Tuning a nanobody against a DUF1492 protein

The starting design is a 118-residue nanobody that lies along a mostly helical face of its target, a DUF1492 domain-containing protein from Peptostreptococcus. Every structure and binding effect described here is a computer prediction, with nothing measured.

Target sequence: MDKKMVKANLQRVYLIKKNIKTLEEQLMEIDTKIKGGAITYSEKVQTSGLGSTESLMCKAVDLQYKINSIISEKLKLIDEIVGNIYKINDNTLEIILKMRYIDCYNWEKIAEKTGYTIRQVHRLHNRALEKYSHIIEF

Starting nanobody: QVQLVESGGGLVQAGGSLRLSCAASGSTSSIDIMGWYRQAPGKERELVAAILLASGDTYYADSVKGRFTISRDNAKNTVYLQMNSLKPEDTAVYYCAADDFDDYETYWGQGTQVTVSS

Modelled complex:
């Protein structure tokens, strides 16, 4: 498998985390409206015939549940990728891939945390990608 | 060292379509991911769609799935966002972004306004 395609498989985590961040921000907005109460009371006065305060709160809670379910599905995708990394069964190679693709550290930080030179980190990274490629299916 | 030039924004009625383009120039060989973010007034910038340039794998925000399609032309270092069935909620400034994982840098375009009227 081409090295760039193997990297792309791991780089999915970066995009999944961006999506989760957006969903978490949406949860915070909904939670603030529920706990604030003021918007709910204003809407109750305006919609007393159709949009009761209880009905609007139920819709907000239902939306939170749906968003949390989506976040859980996305976290499961990350867990699958992490599981594939651990199938390498080489502690050093697993740590390099985790730091690079799960923790999203740059090369300088990985070298600092591991005690390897940047050149050694790149060498280990290439070996890790080779091992990972044999684990993933096309 | 990477420059991104967006085009294709504008005013469109709800239910309509627009196509955004983003051409990358400069040191583009190390770019791993290109995509589109959007920012509505008073909101944080959010990822809309992205494509992994090597594999062609795509990602979409849940709010745009089924309506938006990202595609690439690697020979032109260009990505496109086809936006169909547009809604007023899609009104935002759309930014092209390119990620270089070797440098851990994100490059941004200038942004293009998309306005969807009811």
């Amino acid at each position: 498998m081409d090295k760039k395609m193997v990297k792309a498989n791991l780089q999915r985590v970066y995009l999944i985390k961006k999506n989760i961040k957006t969903l978490e921000e949406q949860l915070m907005e909904i939670d603030t409206k529920i706990k604030g109460g003021a918007i709910t009371y204003s809407e109750k006065v305006q919609t007393s015939g159709l949009g009761s305060t209880e009905s609007l709160m139920c819709k907000a809670v239902d939306l939170q549940y749906k968003i949390n379910s989506i976040i859980s599905e996305k976290l499961k995708l990350i867990d699958e990728i992490v599981g594939n990394i651990y199938k390498i069964n080489d502690n050093t190679l697993e740590i390099i891939l985790k730091m690079r693709y799960i923790d999203c550290y740059n090369w300088e930080k990985i070298a600092e945390k591991t005690g390897y030179t940047i050149r050694q980190v790149h060498r280990l990274h290439n070996r890790a990608l080779e091992k990972y490629s044999h684990i993933i299916e096309f | 060292q990477v420059q991104l030039v967006e085009s294709g924004g504008g005013l469109v009625q709800a239910g309509g379509s627009l196509r955004l383009s983003c051409a990358a120039s400069g040191s583009t060989s190390s770019i791993d991911i290109m995509g589109w973010y959007r920012q509505a007034p008073g909101k944080e910038r959010e990822l809309v769609a992205a494509i992994l340039l090597a594999s062609g794998d795509t990602y979409y925000a849940d709010s745009v799935k089924g309506r938006f399609t990202i595609s690439r032309d690697n020979a032109k270092n260009t990505v496109y966002l086809q936006m169909n069935s547009l809604k007023p909620e899609d009104t935002a400034v759309y930014y092209c972004a390119a990620d270089d994982f070797d440098d851990y840098e994100t490059y941004w375009g200038q942004g293009t306004q998309v306005t969807v009227s009811s």

Residues are numbered sequentially along each chain, with no antibody scheme. The binder's Ile33, Ala50, Leu52 and Tyr59 gather around the target's Leu15, while Asp99 and Phe101 of CDR3 meet the target's Tyr14. Binder residues Asp32 and Asp102 both form salt bridges with the target's Lys7, and Asp62 in the framework pairs with the target's Lys74. Each candidate carries one or two swaps and is compared with the parent, the best design so far.

The first candidate combines Ala50Met and Leu52Lys in CDR2, and is predicted to be severely damaging. Both original residues rest against the target's Leu15, but the variant has no reliable docked position, so its contacts cannot be read. Methionine may crowd the site, or lysine may bring a charge against a greasy surface. The pair cannot separate these explanations, and the parent stays.

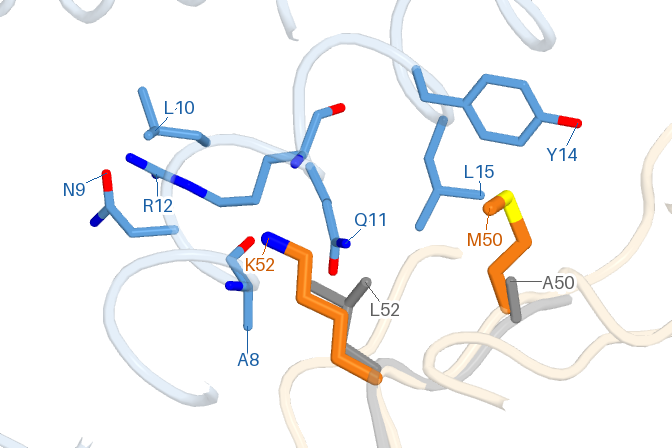
Leu52Lys and Ala50Met, laid onto the parent's pose near the target's Gln11, Arg12 and Leu15, with old side chains in gray, new ones in orange and target residues in blue. Throughout, dashed lines are the polar contacts of just the one model drawn; the text counts only contacts that most of the models share.

Next is Asp32Asn in CDR1, which is predicted to be damaging. Asparagine keeps the packing on the target's Gln11 but has no charge to sustain the salt bridge with Lys7. Elsewhere, the binder's Thr106 gains a hydrogen bond to the target's Lys18, while Ile33 loses the target's Tyr14 and Leu52 loses its Leu15. Since the two side chains are nearly the same shape, the charge probably matters. Asp32 is kept.

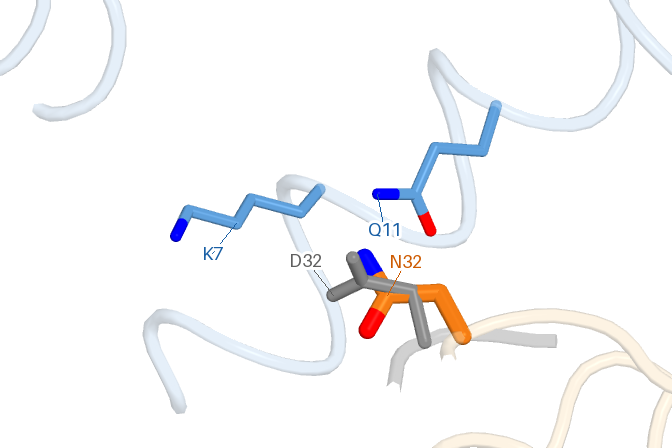
Asp32Asn beside the target's Lys7 and Gln11.

Ser55Leu in CDR2 comes with Asp99Val in CDR3, and the prediction is that they are damaging. Leucine packs on the target's Met5 and Ala8, which serine only grazes. Valine still meets the target's Tyr14 but cannot make aspartate's hydrogen bond to it, and the binder's Tyr59 slips off the target's Ile16. The added packing does not rescue the pair, though either swap could be at fault. Neither is adopted.

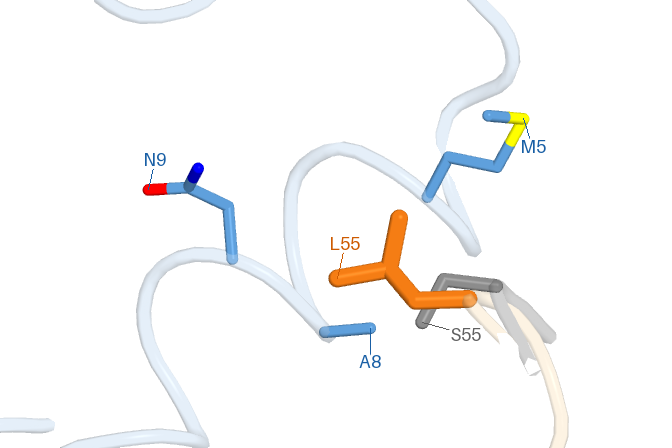
Ser55Leu with the target's Met5, Ala8 and Asn9.

Asp57Glu and Asp102Glu, in CDR2 and CDR3, are together predicted to be advantageous. Each keeps its negative charge and grows by one carbon. Asp57 has no lasting contact, whereas Glu57 reaches the target's Arg12 and packs against it. Glu102 gives up the salt bridge with the target's Lys7, and its backbone hydrogen bonds to the target's Arg100 and Trp107. Longer reach toward a basic surface is a plausible benefit, although this candidate cannot divide the credit. It becomes the parent, with both glutamates carried forward.

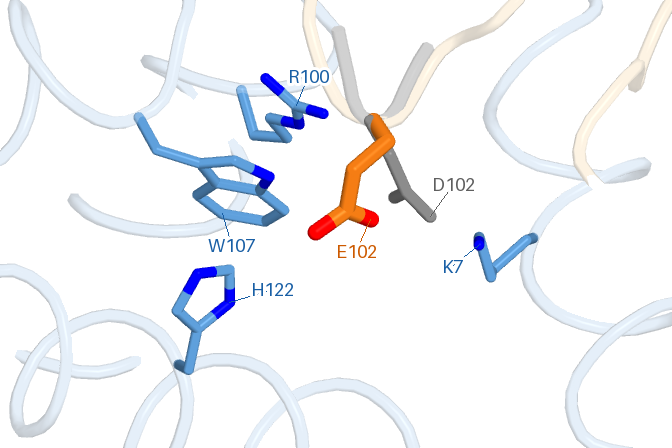
Asp102Glu among the target's Lys7, Arg100, Trp107 and His122.

With Leu52Glu, the predicted effect is severely damaging. Leucine's contact with the target's Leu15 gives way to a complex with no dependable pose. This time the CDR2 swap stands alone, so changing position 52 is enough to upset the model. Both a positive and a negative residue have now fared badly there, which suggests that the site needs a nonpolar side chain. The parent keeps its leucine.

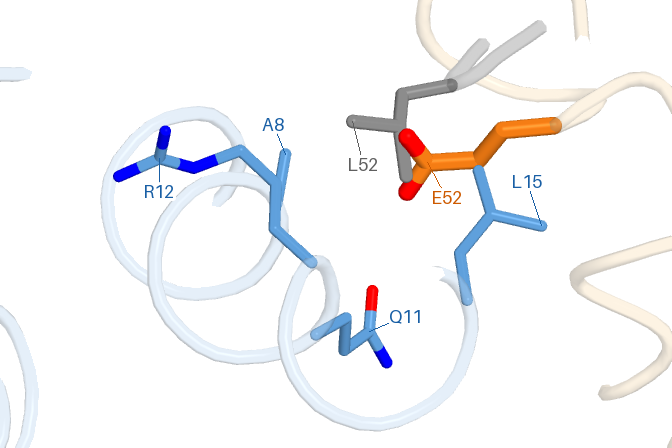
Leu52Glu near the target's Ala8, Gln11, Arg12 and Leu15.

Tyr59Phe removes a hydroxyl from CDR2 and is predicted to be advantageous. The ring packs on the target's Arg12 and Leu15 both before and after, so the contacts do not explain the gain. One possibility is that a plain hydrocarbon ring suits this spot because it has no polar group to shield from water. This design is the new parent, holding Glu57, Phe59 and Glu102.

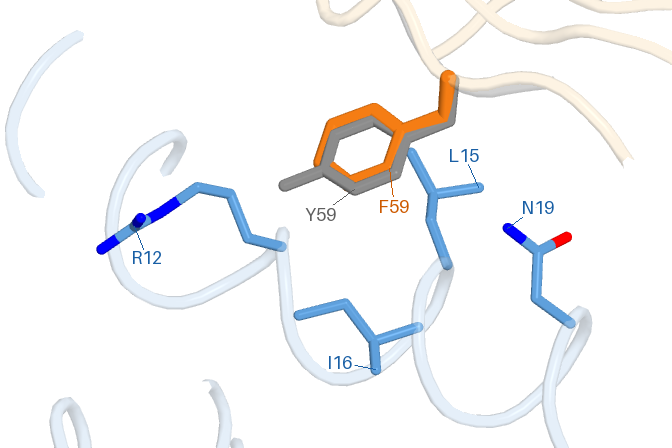
Tyr59Phe with the target's Arg12, Leu15, Ile16 and Asn19.

The following candidate, Ser55Tyr, is predicted to be damaging. Like the earlier leucine, tyrosine turns a glancing CDR2 contact with the target's Met5 and Ala8 into real packing. Both bulky replacements appear in poorer designs, and here there is no second swap to blame. The loop may fit better with a small residue, though the contacts show no specific cost. Ser55 stays.

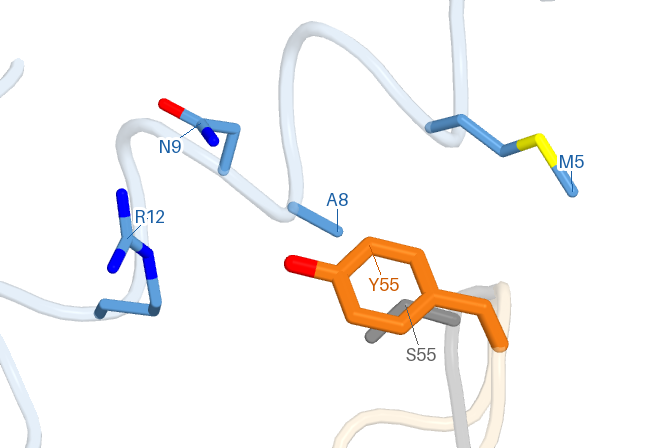
Ser55Tyr beside the target's Met5, Ala8, Asn9 and Arg12.

Pairing Asp32Lys in CDR1 with Tyr104Trp in CDR3 is predicted to be strongly damaging. Lysine packs on the target's Gln11, as aspartate does in this parent. Tryptophan adds packing on the target's Tyr14 and trades a hydrogen bond to the backbone of Arg100 for bonds to the backbone of Cys104 and Tyr105.

The rest of the interface shifts too. The binder's Glu57 and Asp99 gain salt bridges to the target's Arg12 and Lys18, but its Lys43, Glu46 and Leu52 lose the target's Glu29, Thr22 and Leu15, respectively. A positive charge near the target's Lys7 is a reasonable suspect, although the larger ring may contribute. Both swaps are dropped.

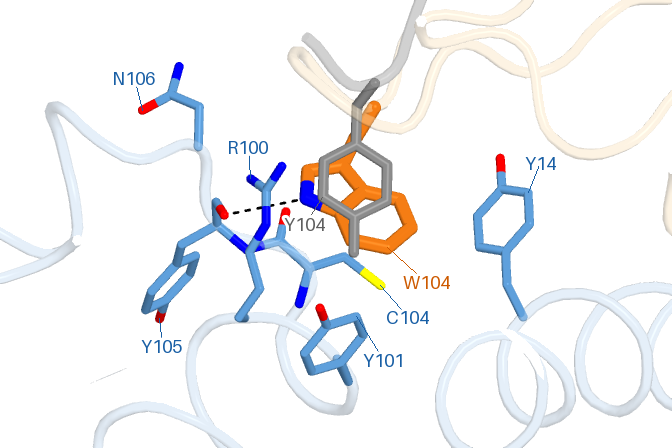
Tyr104Trp with the target's Tyr14, Arg100, Cys104 and Tyr105.

Phe59Tyr in CDR2 and Phe101Leu in CDR3 are predicted to be tolerated as a pair, with little net change. Tyr59 keeps the packing on the target's Arg12 and Leu15. Leu101 preserves phenylalanine's contacts with the target's Gln11 and Tyr14, along with the backbone hydrogen bond to Arg100. The binder's Tyr104 picks up the target's Tyr14, while its Tyr60 loses a backbone bond to the target's Asn19. Position 101 seems not to need a ring, and leucine might even offset the returning hydroxyl. With no clear gain, the parent is unchanged.

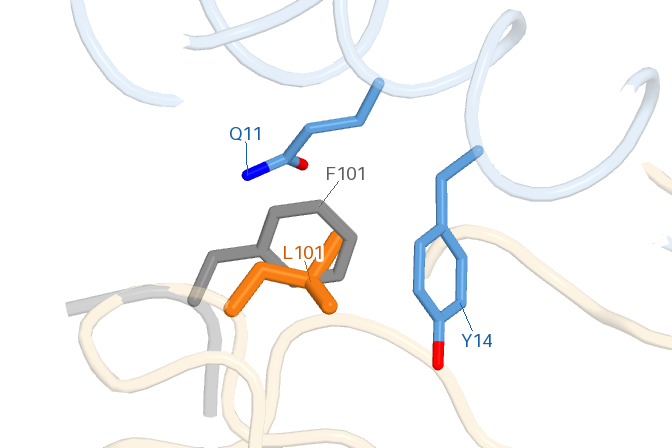
Phe101Leu next to the target's Gln11 and Tyr14.

When Phe59Tyr is combined with its CDR2 neighbor Thr58Ala, the result is predicted to be strongly damaging. Position 58 makes no persistent target contact in either form, and the ring at 59 keeps its partners. Farther away, binder framework residues Lys43, Glu46 and Leu47 lose the target's Glu29, Thr22 and Lys18, while the binder's Asp32 and Asp62 gain contacts with the target's Gln11 and Ile70. Threonine favors extended strands and may support this part of the nanobody, but its share of the loss is not isolated. Thr58 and Phe59 remain.

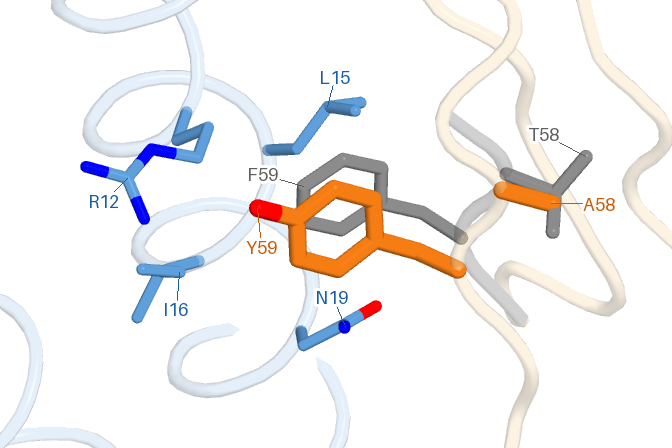
Phe59Tyr and Thr58Ala near the target's Arg12, Leu15, Ile16 and Asn19.

Another candidate joins Asp32Gln in CDR1 to Thr106Met in CDR3, a combination predicted to be damaging. Glutamine keeps the packing on the target's Gln11 and adds a hydrogen bond to it. Methionine only brushes the target's Tyr14 and Lys18, hardly more than threonine does. The result fits a preference for negative charge at 32 that an extra hydrogen bond cannot replace, though methionine could share the blame. The parent stands.

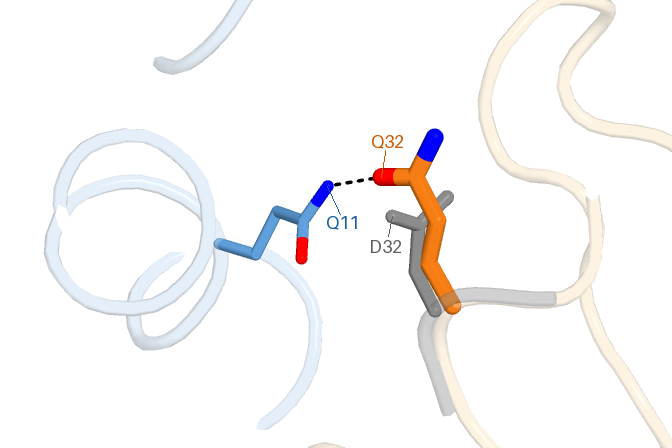
Asp32Gln beside the target's Gln11.

On its own, Thr106Val is predicted to be tolerated, making essentially no difference. Valine has threonine's branched shape with a methyl in place of the hydroxyl, and each just skims the target's Tyr14. This CDR3 hydroxyl apparently does little for the interface. The swap is not carried forward.

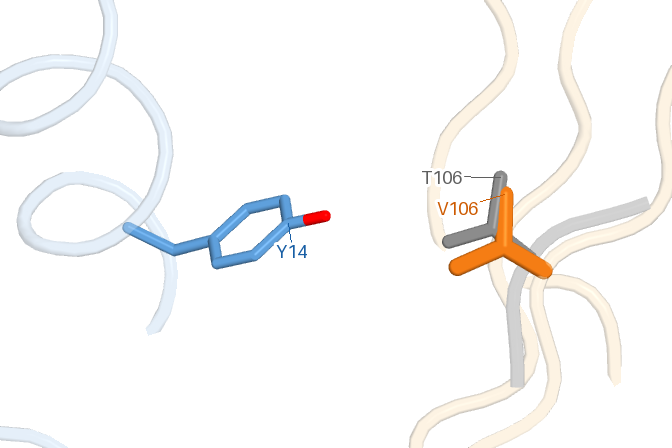
Thr106Val near the target's Tyr14.

For Ile33Val in CDR1 with Leu52Asp in CDR2, the predicted outcome is severely damaging. In the parent, Ile33 covers the target's Tyr14 and Leu15, and Leu52 covers its Ala8 and Leu15. The variant finds no trustworthy binding position. Aspartate is the likelier culprit, since every charged residue tried at 52 has ended this way, and the effect of valine remains unknown. Both original residues stay.

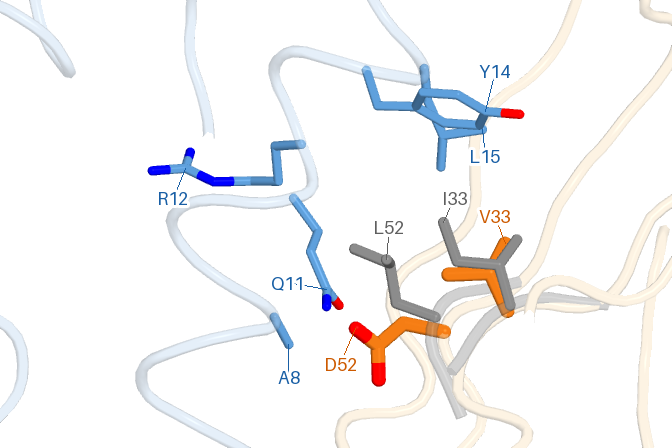
Leu52Asp and Ile33Val, laid onto the parent's pose near the target's Ala8, Tyr14 and Leu15.

Asp99Phe and Phe101Ser move an aromatic ring within CDR3 and are predicted to be tolerated, roughly matching the parent. Phe99 packs on the target's Tyr14 without aspartate's hydrogen bond. Ser101 exchanges packing for hydrogen bonds to the target's Lys7 and Gln11, and keeps its backbone bond to Arg100.

The binder's Asp32 also regains its salt bridge with the target's Lys7 and bonds to Gln11, and its Glu44 pairs with the target's Lys21, while its Tyr104 loses a hydrogen bond to the target's backbone. These gains and losses may cancel, with the ring at 99 taking over the job of covering Tyr14. The parent is retained.

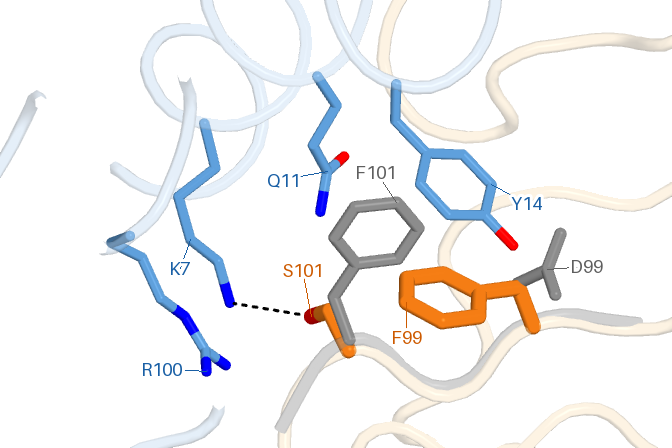
Phe101Ser and Asp99Phe with the target's Lys7, Gln11, Tyr14 and Arg100.

Tyr104Phe is predicted to be tolerated, with no appreciable shift. Removing this CDR3 hydroxyl costs the hydrogen bond to the backbone of the target's Arg100. The ring still lies against the target's Arg100, Cys104 and Tyr105, and now meets Asn106 too. Packing therefore seems to be the main contribution here. The parent keeps tyrosine.

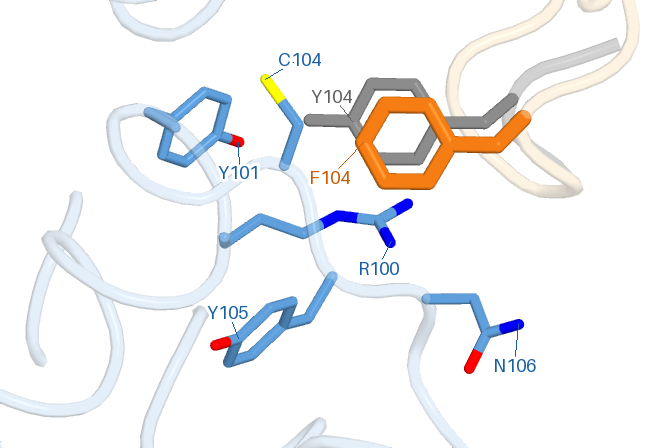
Tyr104Phe against the target's Arg100, Cys104, Tyr105 and Asn106.

Trimming CDR1 with Asp32Ala is predicted to be strongly damaging. Alanine scarcely reaches the target's Gln11, and the binder's Ile33, Glu46 and Tyr60 lose their contacts with the target's Tyr14, Thr22 and Asn19. New salt bridges from the binder's Glu57 and Asp99 to the target's Arg12 and Lys18 do not compensate. Aspartate has no steady salt bridge in this parent, so its value may lie in broader attraction to a basic surface and in seating the loop. It stays in place.

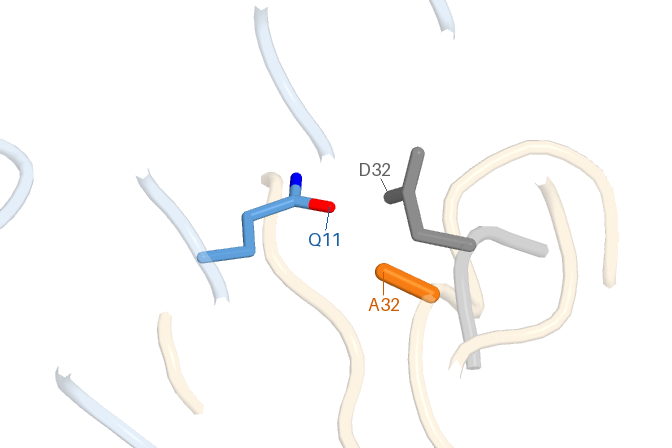
Asp32Ala beside the target's Gln11.

Glu102Asp restores the original CDR3 residue and is predicted to be tolerated, leaving the design about level with the parent. Glutamate hydrogen bonds to the target's Trp107 and, through its backbone, to Arg100. Aspartate instead recovers the salt bridge with the target's Lys7 and makes a backbone bond to Trp107. Either acid seems to serve, which hints that Glu57 supplied more of the earlier joint gain. Glu102 is retained.

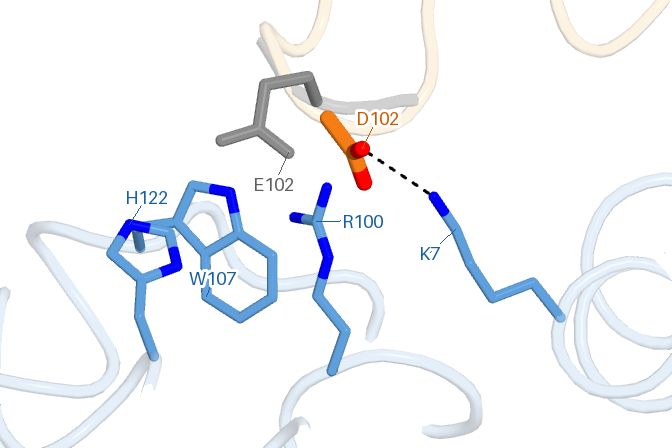
Glu102Asp among the target's Lys7, Arg100, Trp107 and His122.

The best design overall carries Asp57Glu, Tyr59Phe and Asp102Glu. It is predicted to be far better than the starting nanobody, and its interface is modelled with confidence.

Final nanobody: QVQLVESGGGLVQAGGSLRLSCAASGSTSSIDIMGWYRQAPGKERELVAAILLASGETFYADSVKGRFTISRDNAKNTVYLQMNSLKPEDTAVYYCAADDFEDYETYWGQGTQVTVSS

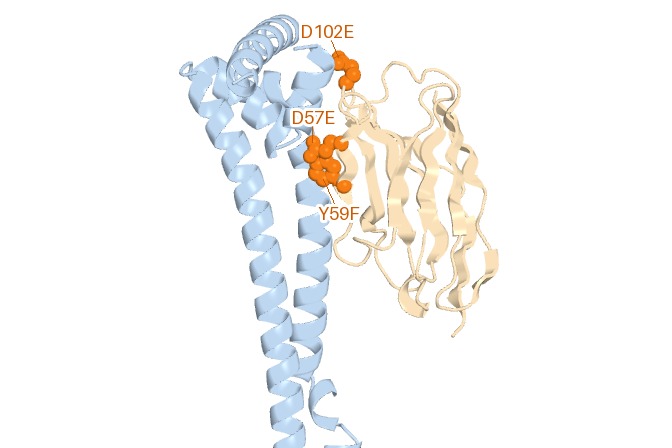
The whole final complex, with the target in pale blue, the binder in pale orange and the side chains that differ from the start as orange spheres.

The predictions favor a binder that surrounds the target's Leu15 with nonpolar side chains, here Ile33, Ala50, Leu52 and Phe59, with phenylalanine preferred to tyrosine at 59. Around that core they favor acids facing the target's basic residues: aspartate at 32 near Lys7 and Gln11, glutamate at 57 reaching Arg12, and either acid at 102. The binder's CDR3 has more freedom. Tyrosine or phenylalanine serves at 104, threonine or valine at 106, and a ring at either 99 or 101 can cover the target's Tyr14.

The changes to avoid, by these predictions, are a charge at binder position 52, loss of the aspartate at 32 and bulk at 55. Thr58 is safest left alone, as are the framework contacts with the target's Thr22 and Glu29, which disappear in some of the poorest candidates. An extra contact is not enough to recommend a swap, since several candidates gain one while loosening their modelled hold on the target's Tyr14 or Leu15.